Varying a nanobody against Phage Tail Protein X

The target, Phage Tail Protein X from Bacillota: MKKYTTVQGDMWDSIAYAQLGNADYADKLMNANLQYREYYIFPAGIVLNLPEITGRVSDGMPPWKQVGG

The starting nanobody: QVQLVESGGGLVQAGGTLKLSCAASGSTFGIVYMAWYRQAPGKQRELVASIYPNGSTFYADSVKGRFTISKDNAENTLYLRMNSLKPEDTAVYYCKALQDVGNYIPSYWGQGTQVTVSS

A model of the two together, with the target as the first chain:
């Protein structure tokens, strides 16, 4: 499992962009690291699990594909 | 469940200003992230700006200094003020929210609002 050690000023979506390739993976990153959910701006030195991303961002389907709600 | 409805899109000349709104409704307790994304024809959806509950913000490099994200917590409404608009900003703009429900963090999207910037 890949790990990432935070630097001061990291945020969930900035890490997802830099490490996972798209800020839209911020939810996947948070779900892999729920113990740290209280952070919004990270201090340096927090070790996060980097989830494996095997599909495109759109596989979770944006609202234009939703029917009824 | 969280429902998100965007508004404020339209046609504007290059150099112009536009303000987008995203109203959140339903079970909005536990929202821990809201953001604007955009998708231009033939391109992947990309982050524009995001805001966290403590007011911290993150912006894509392409919009820094021109766009401002803000949130009215009393109205559960997310805003994007877009200044100095360029034709390259033409896209459908989507509102996104993440909700902490205790054992996982689901995401929700609005239907999108079209922004068209003419040269």
């Amino acid at each position: 499992m890949k790990k990432y050690t935070t630097v001061q000023g990291d945020m969930w979506d900035s890490i997802a962009y830099a490490q996972l390739g798209n800020a839209d993976y911020a939810d996947k990153l948070m779900n892999a690291n729920l113990q740290y959910r209280e952070y919004y701006i990270f201090p340096a030195g927090i070790v996060l699990n980097l989830p494996e991303i095997t599909g495109r961002v759109s596989d979770g389907m944006p609202p234009w594909k939703q029917v009824g709600g | 469940q969280v429902q998100l409805v965007e508004s404020g899109g339209g046609l504007v000349q290059a150099g112009g200003t536009l303000k987008l709104s995203c109203a959140a409704s339903g079970s909005t307790f536990g929202i821990v992230y809201m953001a604007w994304y955009r998708q231009a024809p033939g391109k992947q959806r990309e982050l524009v700006a995001s805001i966290y509950p403590n007011g911290s913000t993150f912006y894509a490099d392409s919009v820094k200094g021109r766009f401002t994200i803000s949130k009215d917590n009393a109205e559960n409404t997310l805003y994007l003020r877009m200044n100095s608009l360029k034709p390259e900003d033409t896209a459908v703009y989507y509102c996104k929210a993440l909700q902490d429900v205790g054992n996982y963090i689901p995401s929700y999207w609005g239907q999108g609002t079209q922004v068209t910037v003419s040269s």

The site was a largely helical surface where acidic residues sat beside hydrophobic ones. The nanobody's CDR1 and CDR2 gathered around target M11, W12, D13 and Y40, its CDR3 lay along target D27, M30, N31, L34 and R37, and its framework covered target A23, D24, P62 and P63. Numbering runs sequentially along each chain, without an antibody scheme, and every change was made in the nanobody. All structures and effects on binding are computed estimates, untested by experiment.

The first variant combined Y52M, S56H and I105T, and was predicted to be strongly destabilizing for binding. In CDR2, Y52 had rested against target M11, W12 and Y40 while hydrogen bonding to D13 and the nearby backbone, a job methionine is poorly equipped for. S56 had touched target I41, and I105 had covered target M30 and L34. The variant had no reliable pose, so the damage could not be traced.

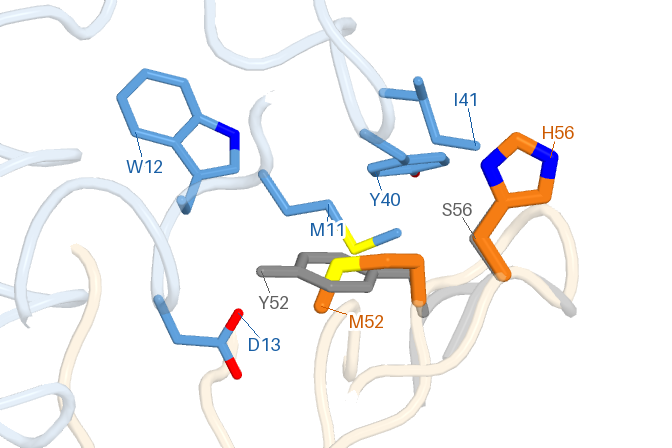
Y52M and S56H laid onto the earlier pose near target M11, W12, D13, Y40 and I41, with old side chains gray, new ones orange and target residues blue. In every panel, a dashed line is a polar contact in that particular model; the discussion ignores those that don't recur across predictions.

Next came L98M in CDR3, and the predicted call was little or no effect on binding. Leucine had touched target D27, and the longer, more flexible methionine also reached A26 and M30. Framework W109 lost contact with target P63, perhaps offsetting that gain. The starting design remained the running best.

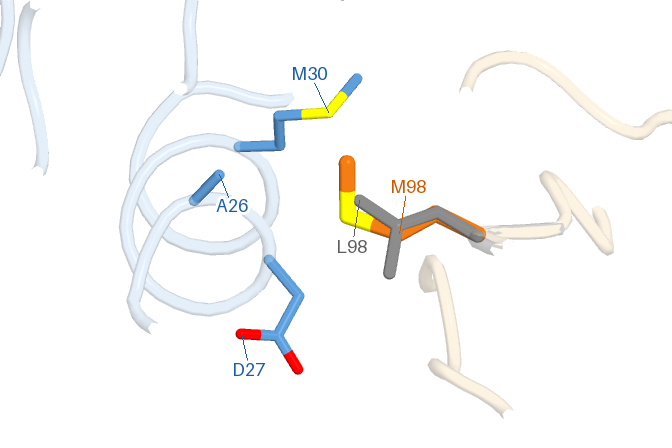
L98M beside target A26, D27 and M30.

Grafting Y33W, Y52F and P53R onto the running best loosened its predicted grip. Both tyrosines had hydrogen bonded to target D13, and neither replacement has a hydroxyl, while arginine put a long, charged chain where proline had met target Y40. With no dependable pose, those remained possible explanations only.

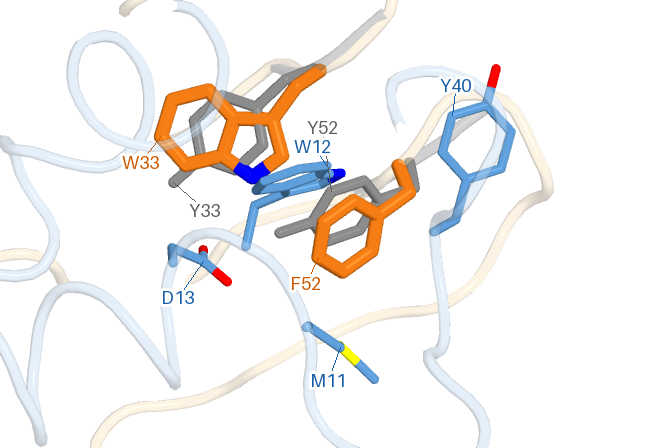
Y52F and Y33W laid onto the earlier pose near target M11, W12, D13 and Y40.

With V32I, S56A and F58N, predicted binding increased. In CDR1, valine had only grazed target M30, and the larger isoleucine settled against it. A56 kept the contact with target I41, while N58 traded phenylalanine's contact with target S14 for packing on M11 and a hydrogen bond to D13. Nanobody L98 also gained target M30, though W109 lost P63. Closer hydrophobic cover and another partner for the aspartate were both plausible benefits, and all three changes entered the running best.

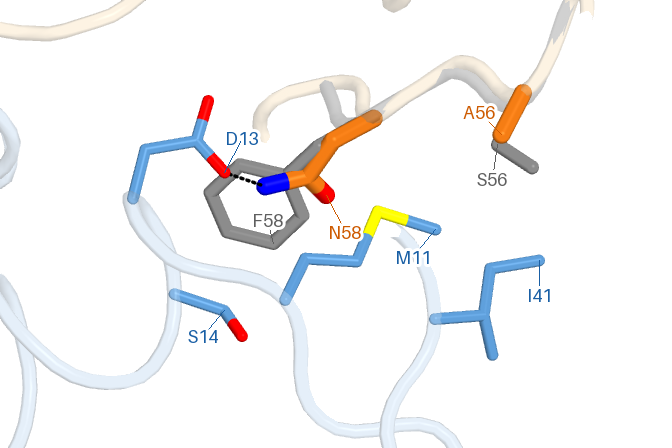
F58N and S56A near target M11, D13, S14 and I41.

For Y33K, N54L and T57M, the computed verdict was weaker binding. K33 formed a salt bridge with target D13, but nanobody N58 lost its bond to that residue and Y52 lost its bonds to the target backbone. L54 gave up asparagine's contact with target Y40, and position 57 stayed peripheral. The new charge pair apparently did not make up for the disturbed network around it.

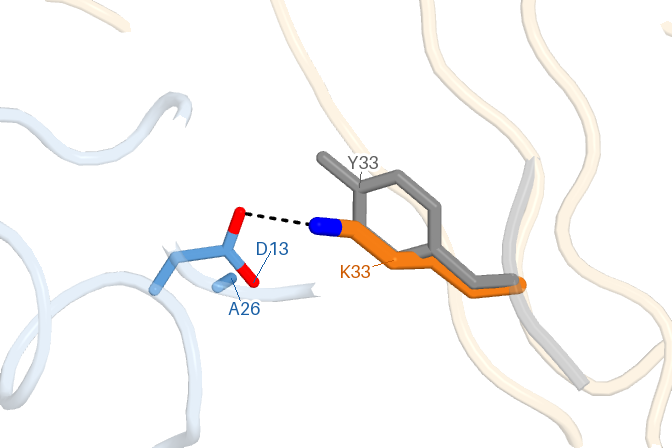
Y33K near target D13 and A26, with the old binder laid onto the new pose.

Y33I, S50N and P53M were predicted to reduce binding sharply. Y33 and S50 had both offered hydroxyls to target D13; isoleucine has no such group, and asparagine needs more room than serine. Methionine replaced the proline against target Y40. The model could not place this variant with confidence.

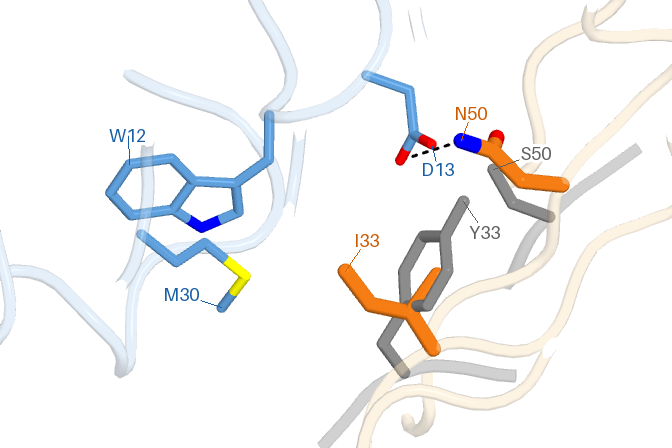
Y33I and S50N near target W12, D13 and M30.

Adding Y52K, N54E and Y104W greatly weakened the modeled grip. Charged side chains replaced two residues that had lain against target Y40, and a bulkier ring replaced the CDR3 tyrosine touching target N31. Losing Y52's ring and hydroxyl was a likely cost, but no trustworthy pose was available to show it.

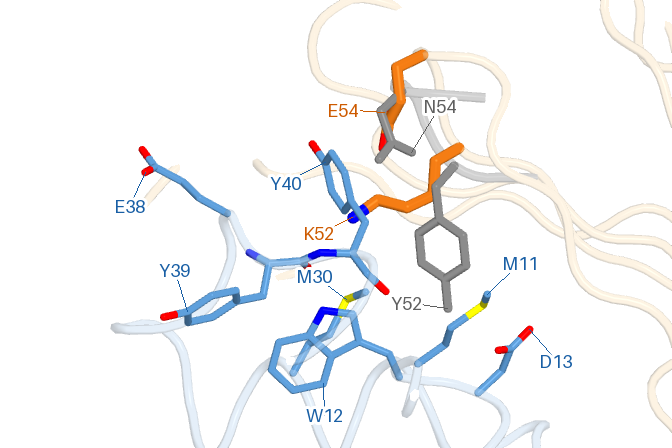
Y52K and N54E laid onto the earlier pose near target M11, W12, D13, M30 and Y40.

L98M was then tried on the current running best, and predicted binding rose. Leucine by now reached target A26, D27 and M30, and methionine touched the same residues, so the contacts did not explain the gain. M98 was kept. Its earlier neutral result suggested that its value depended on the surrounding residues.

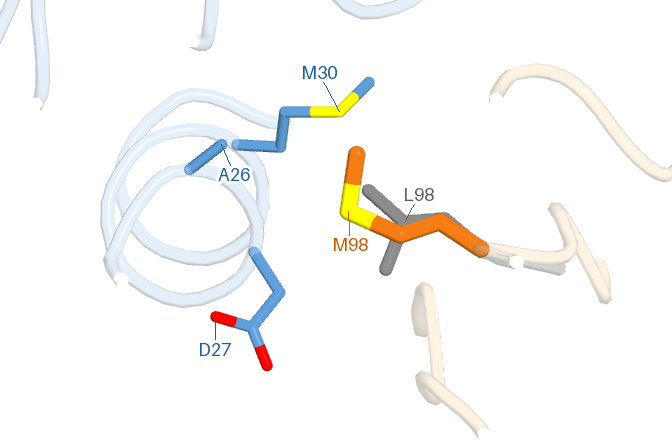
L98M against target A26, D27 and M30.

Y33I, N54R and G102D came out as destabilizing for predicted binding. I33 touched target M30 in place of tyrosine's packing and hydrogen bond with D13, although framework L47 picked up a contact with that aspartate. R54 only brushed target Y40. In CDR3, D102 made no lasting contact, even though glycine had sat close to the oppositely charged target R37.

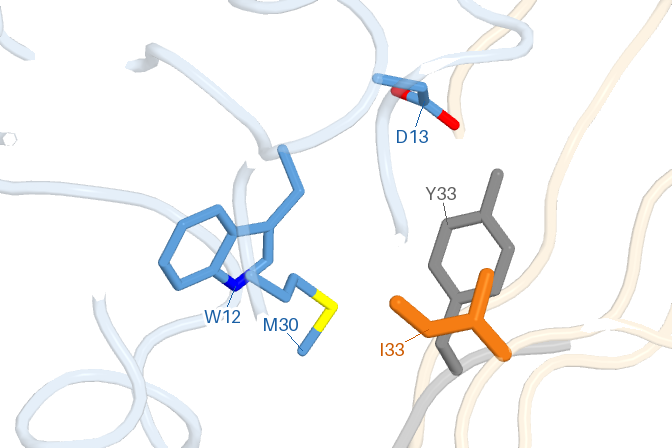
Y33I near target W12, D13 and M30.

Y52F on its own was predicted to reduce binding. Phenylalanine preserved the packing against target M11, W12, D13 and Y40, but the hydrogen bonds to the D13 side chain and the backbone of W12 and D13 disappeared. Since the two side chains differ only by a hydroxyl, this was good evidence that the polar tip mattered.

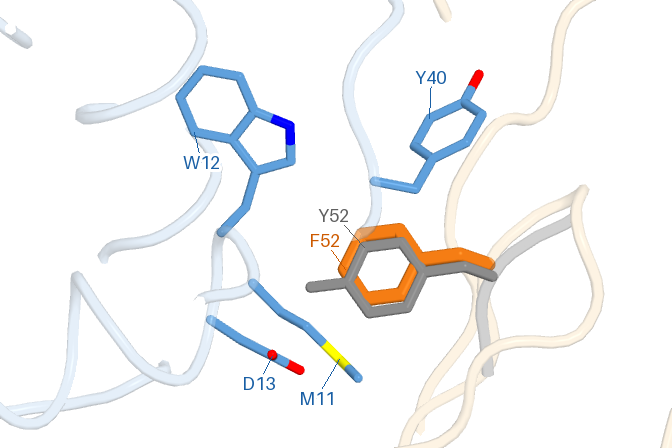
Y52F among target M11, W12, D13 and Y40.

Putting Y52N, D100E and G102W on the running best loosened its predicted hold severely. The short N52 retained only target Y40, losing the rest of tyrosine's packing and its hydrogen bonds. E100 preserved the salt bridge to target R37 and packed against it, while W102 found no stable partner. Position 52 showed the clearest loss, though the changes were not separated.

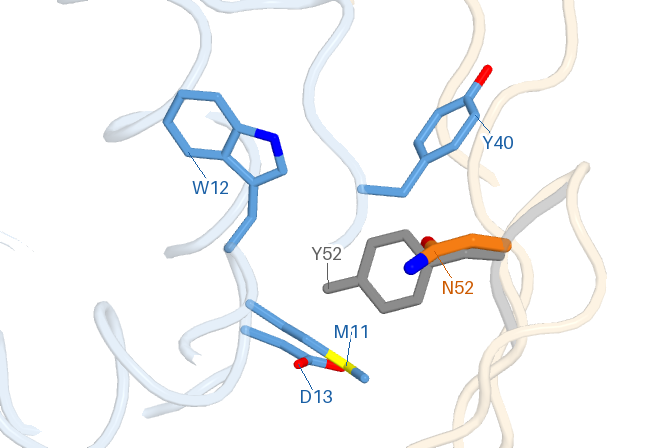
Y52N near target M11, W12, D13 and Y40.

For F29S, P53V and N103Y, the computed effect was an increase in binding. Position 29 in CDR1 had no regular target contact before or after, V53 touched target Y40 as proline had, and Y103 in CDR3 only skimmed target L34 and R37. Nanobody I32, however, now reached target Y40 as well as M30, which may reflect a subtle resettling of the loops. All three changes were carried forward, with no way to credit any one.

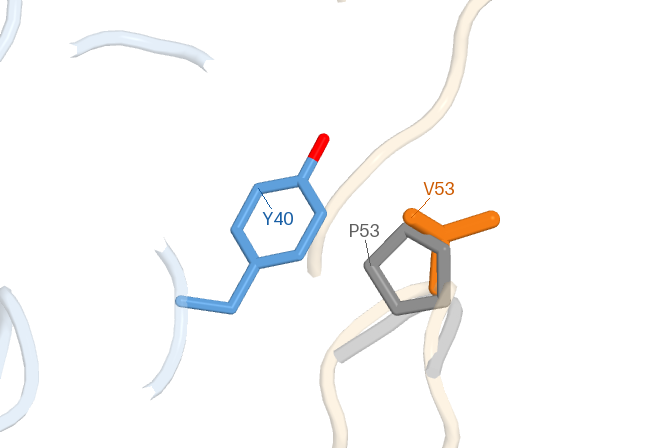
P53V beside target Y40, with the old binder laid onto the new pose.

The predicted verdict on I32V, Y103D and I105H was a large loss of binding. Valine shortened the side chain spanning target M30 and Y40, aspartate put a charge at the edge of the site, and histidine replaced the aliphatic cover over target M30 and L34. The pose was too uncertain to yield new contacts.

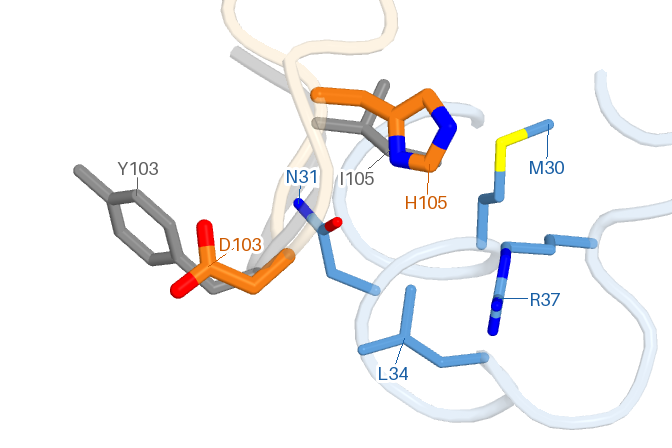
I105H and Y103D near target M30, N31, L34 and R37.

Y33L alone was predicted to cut binding sharply. Tyrosine had both packed against target D13 and hydrogen bonded to it, whereas leucine hardly reached it. Nanobody S107 also lost its packing on target D27. A shorter, purely hydrophobic side chain seemed a poor neighbor for the carboxylate, consistent with the Y33I variants.

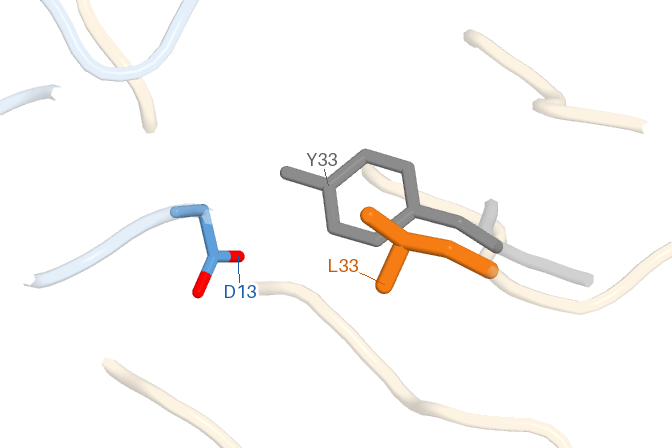
Y33L beside target D13.

Grafting on I32E, N58I and D100R left the modeled grip far weaker. Glutamate brought charge to the patch formed by target M30 and Y40, isoleucine could not supply N58's hydrogen bond to target D13, and arginine replaced the salt-bridge partner of target R37 with a like charge. Any of these could have hurt, and no credible pose emerged to distinguish them.

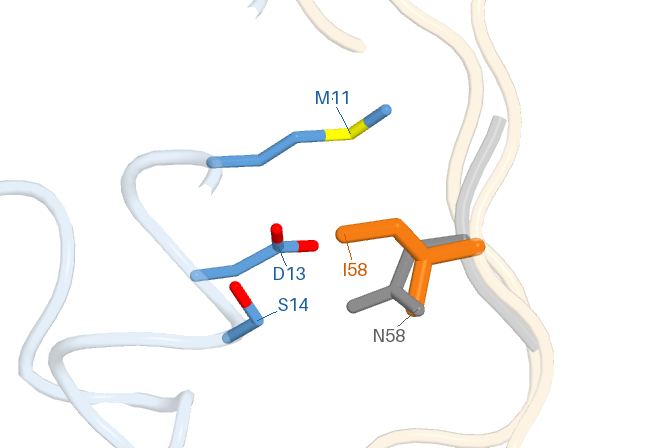
N58I near target M11, D13 and S14.

With I105H by itself, predicted binding fell steeply. Isoleucine had packed against target M30 and L34 while its backbone hydrogen bonded to N31. The variant could not be placed reliably, but a flat, polar ring probably suited this hydrophobic spot poorly. This change alone could have accounted for the loss when it came with I32V and Y103D.

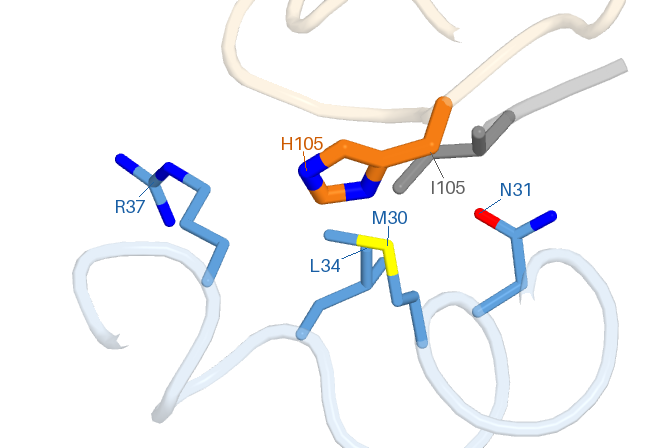
I105H near target M30, N31, L34 and R37.

N54V, G102E and S107H were computed to be strongly destabilizing for binding. N54 had touched target Y40, the G102 backbone had bonded to target R37, and S107 in CDR3 had packed and hydrogen bonded with target D27. Larger residues at 102 and 107 may have crowded the loop, though the uncertain pose left that unresolved.

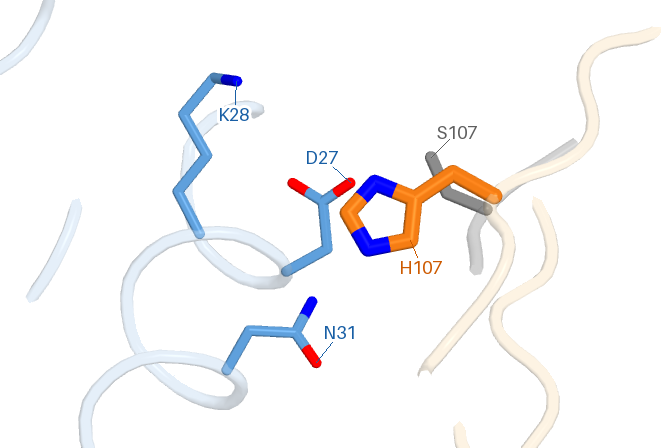
S107H laid onto the earlier pose near target D27, K28 and N31.

The predicted call for Y52V was much reduced binding. Valine still touched target M11 and Y40, but lost W12, D13 and tyrosine's hydrogen bonds. The drop was larger than for Y52F on an earlier running best, suggesting that the ring contributed as well as the hydroxyl.

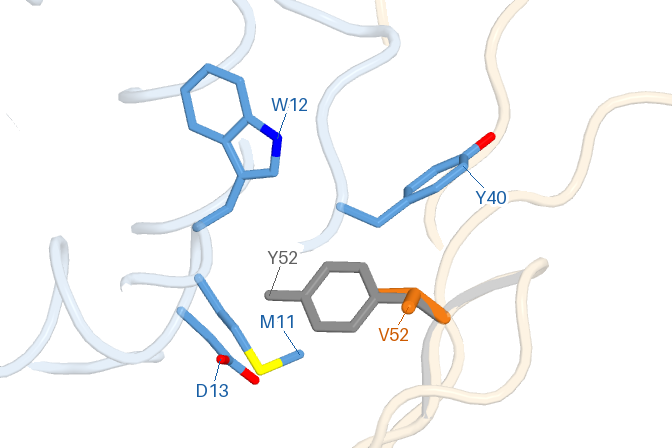
Y52V near target M11, W12, D13 and Y40.

Adding I32S loosened the running best's predicted grip. Serine kept target Y40 but no longer reached M30, probably being too small and polar to cover both. Elsewhere, framework Y37 lost its bond to the backbone of target D24, and L47 gained contact with target D13.

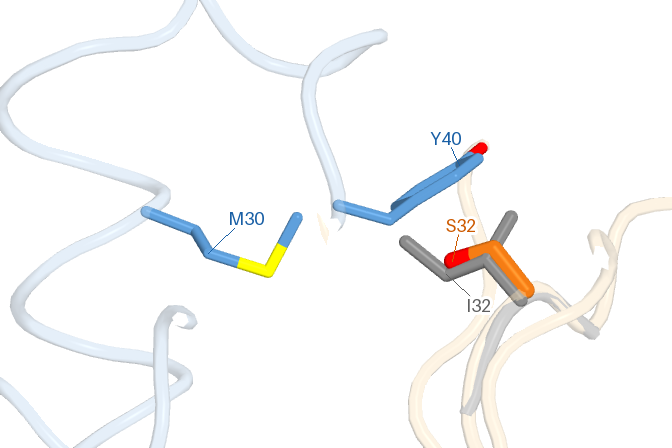
I32S near target M30 and Y40.

The best design overall carried F29S, V32I, P53V, S56A, F58N, L98M and N103Y. It was predicted to bind far better than the start, with moderate confidence in the modeled interface.

Its sequence: QVQLVESGGGLVQAGGTLKLSCAASGSTSGIIYMAWYRQAPGKQRELVASIYVNGATNYADSVKGRFTISKDNAENTLYLRMNSLKPEDTAVYYCKAMQDVGYYIPSYWGQGTQVTVSS

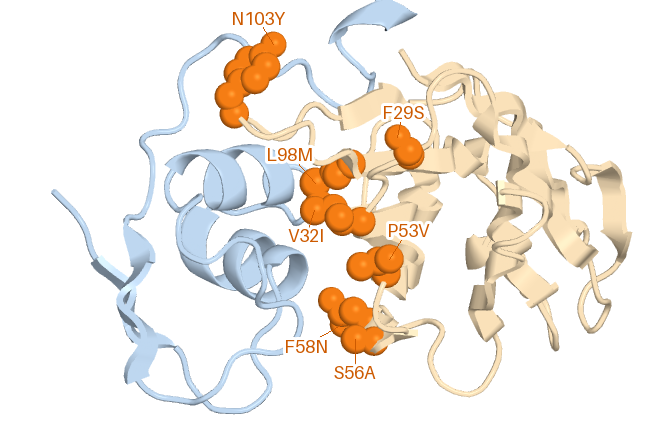
The final complex, with the target pale blue, the binder pale orange and side chains that differ from the start as orange spheres.

Against this target, the predictions favor surrounding D13 with neutral hydrogen-bonding side chains from the nanobody: tyrosines at 33 and 52, supported by S50 and N58. The tyrosines have the firmest evidence, and Y52 appears to need both ring and hydroxyl. Target M30 and its neighbors favor hydrophobic cover, with isoleucine at nanobody positions 32 and 105 and, in the improved background, methionine at 98.

The modeled interface also pairs nanobody D100 with target R37 and S107 with target D27, and holds target D24 with Y37, R45, K96 and W109, though none of these was tested singly. The predictions argue against removing the hydroxyls at 33 or 52, or putting serine at 32 or histidine at 105. More tentatively, since those changes came in groups, they also argue against replacing N54 or G102.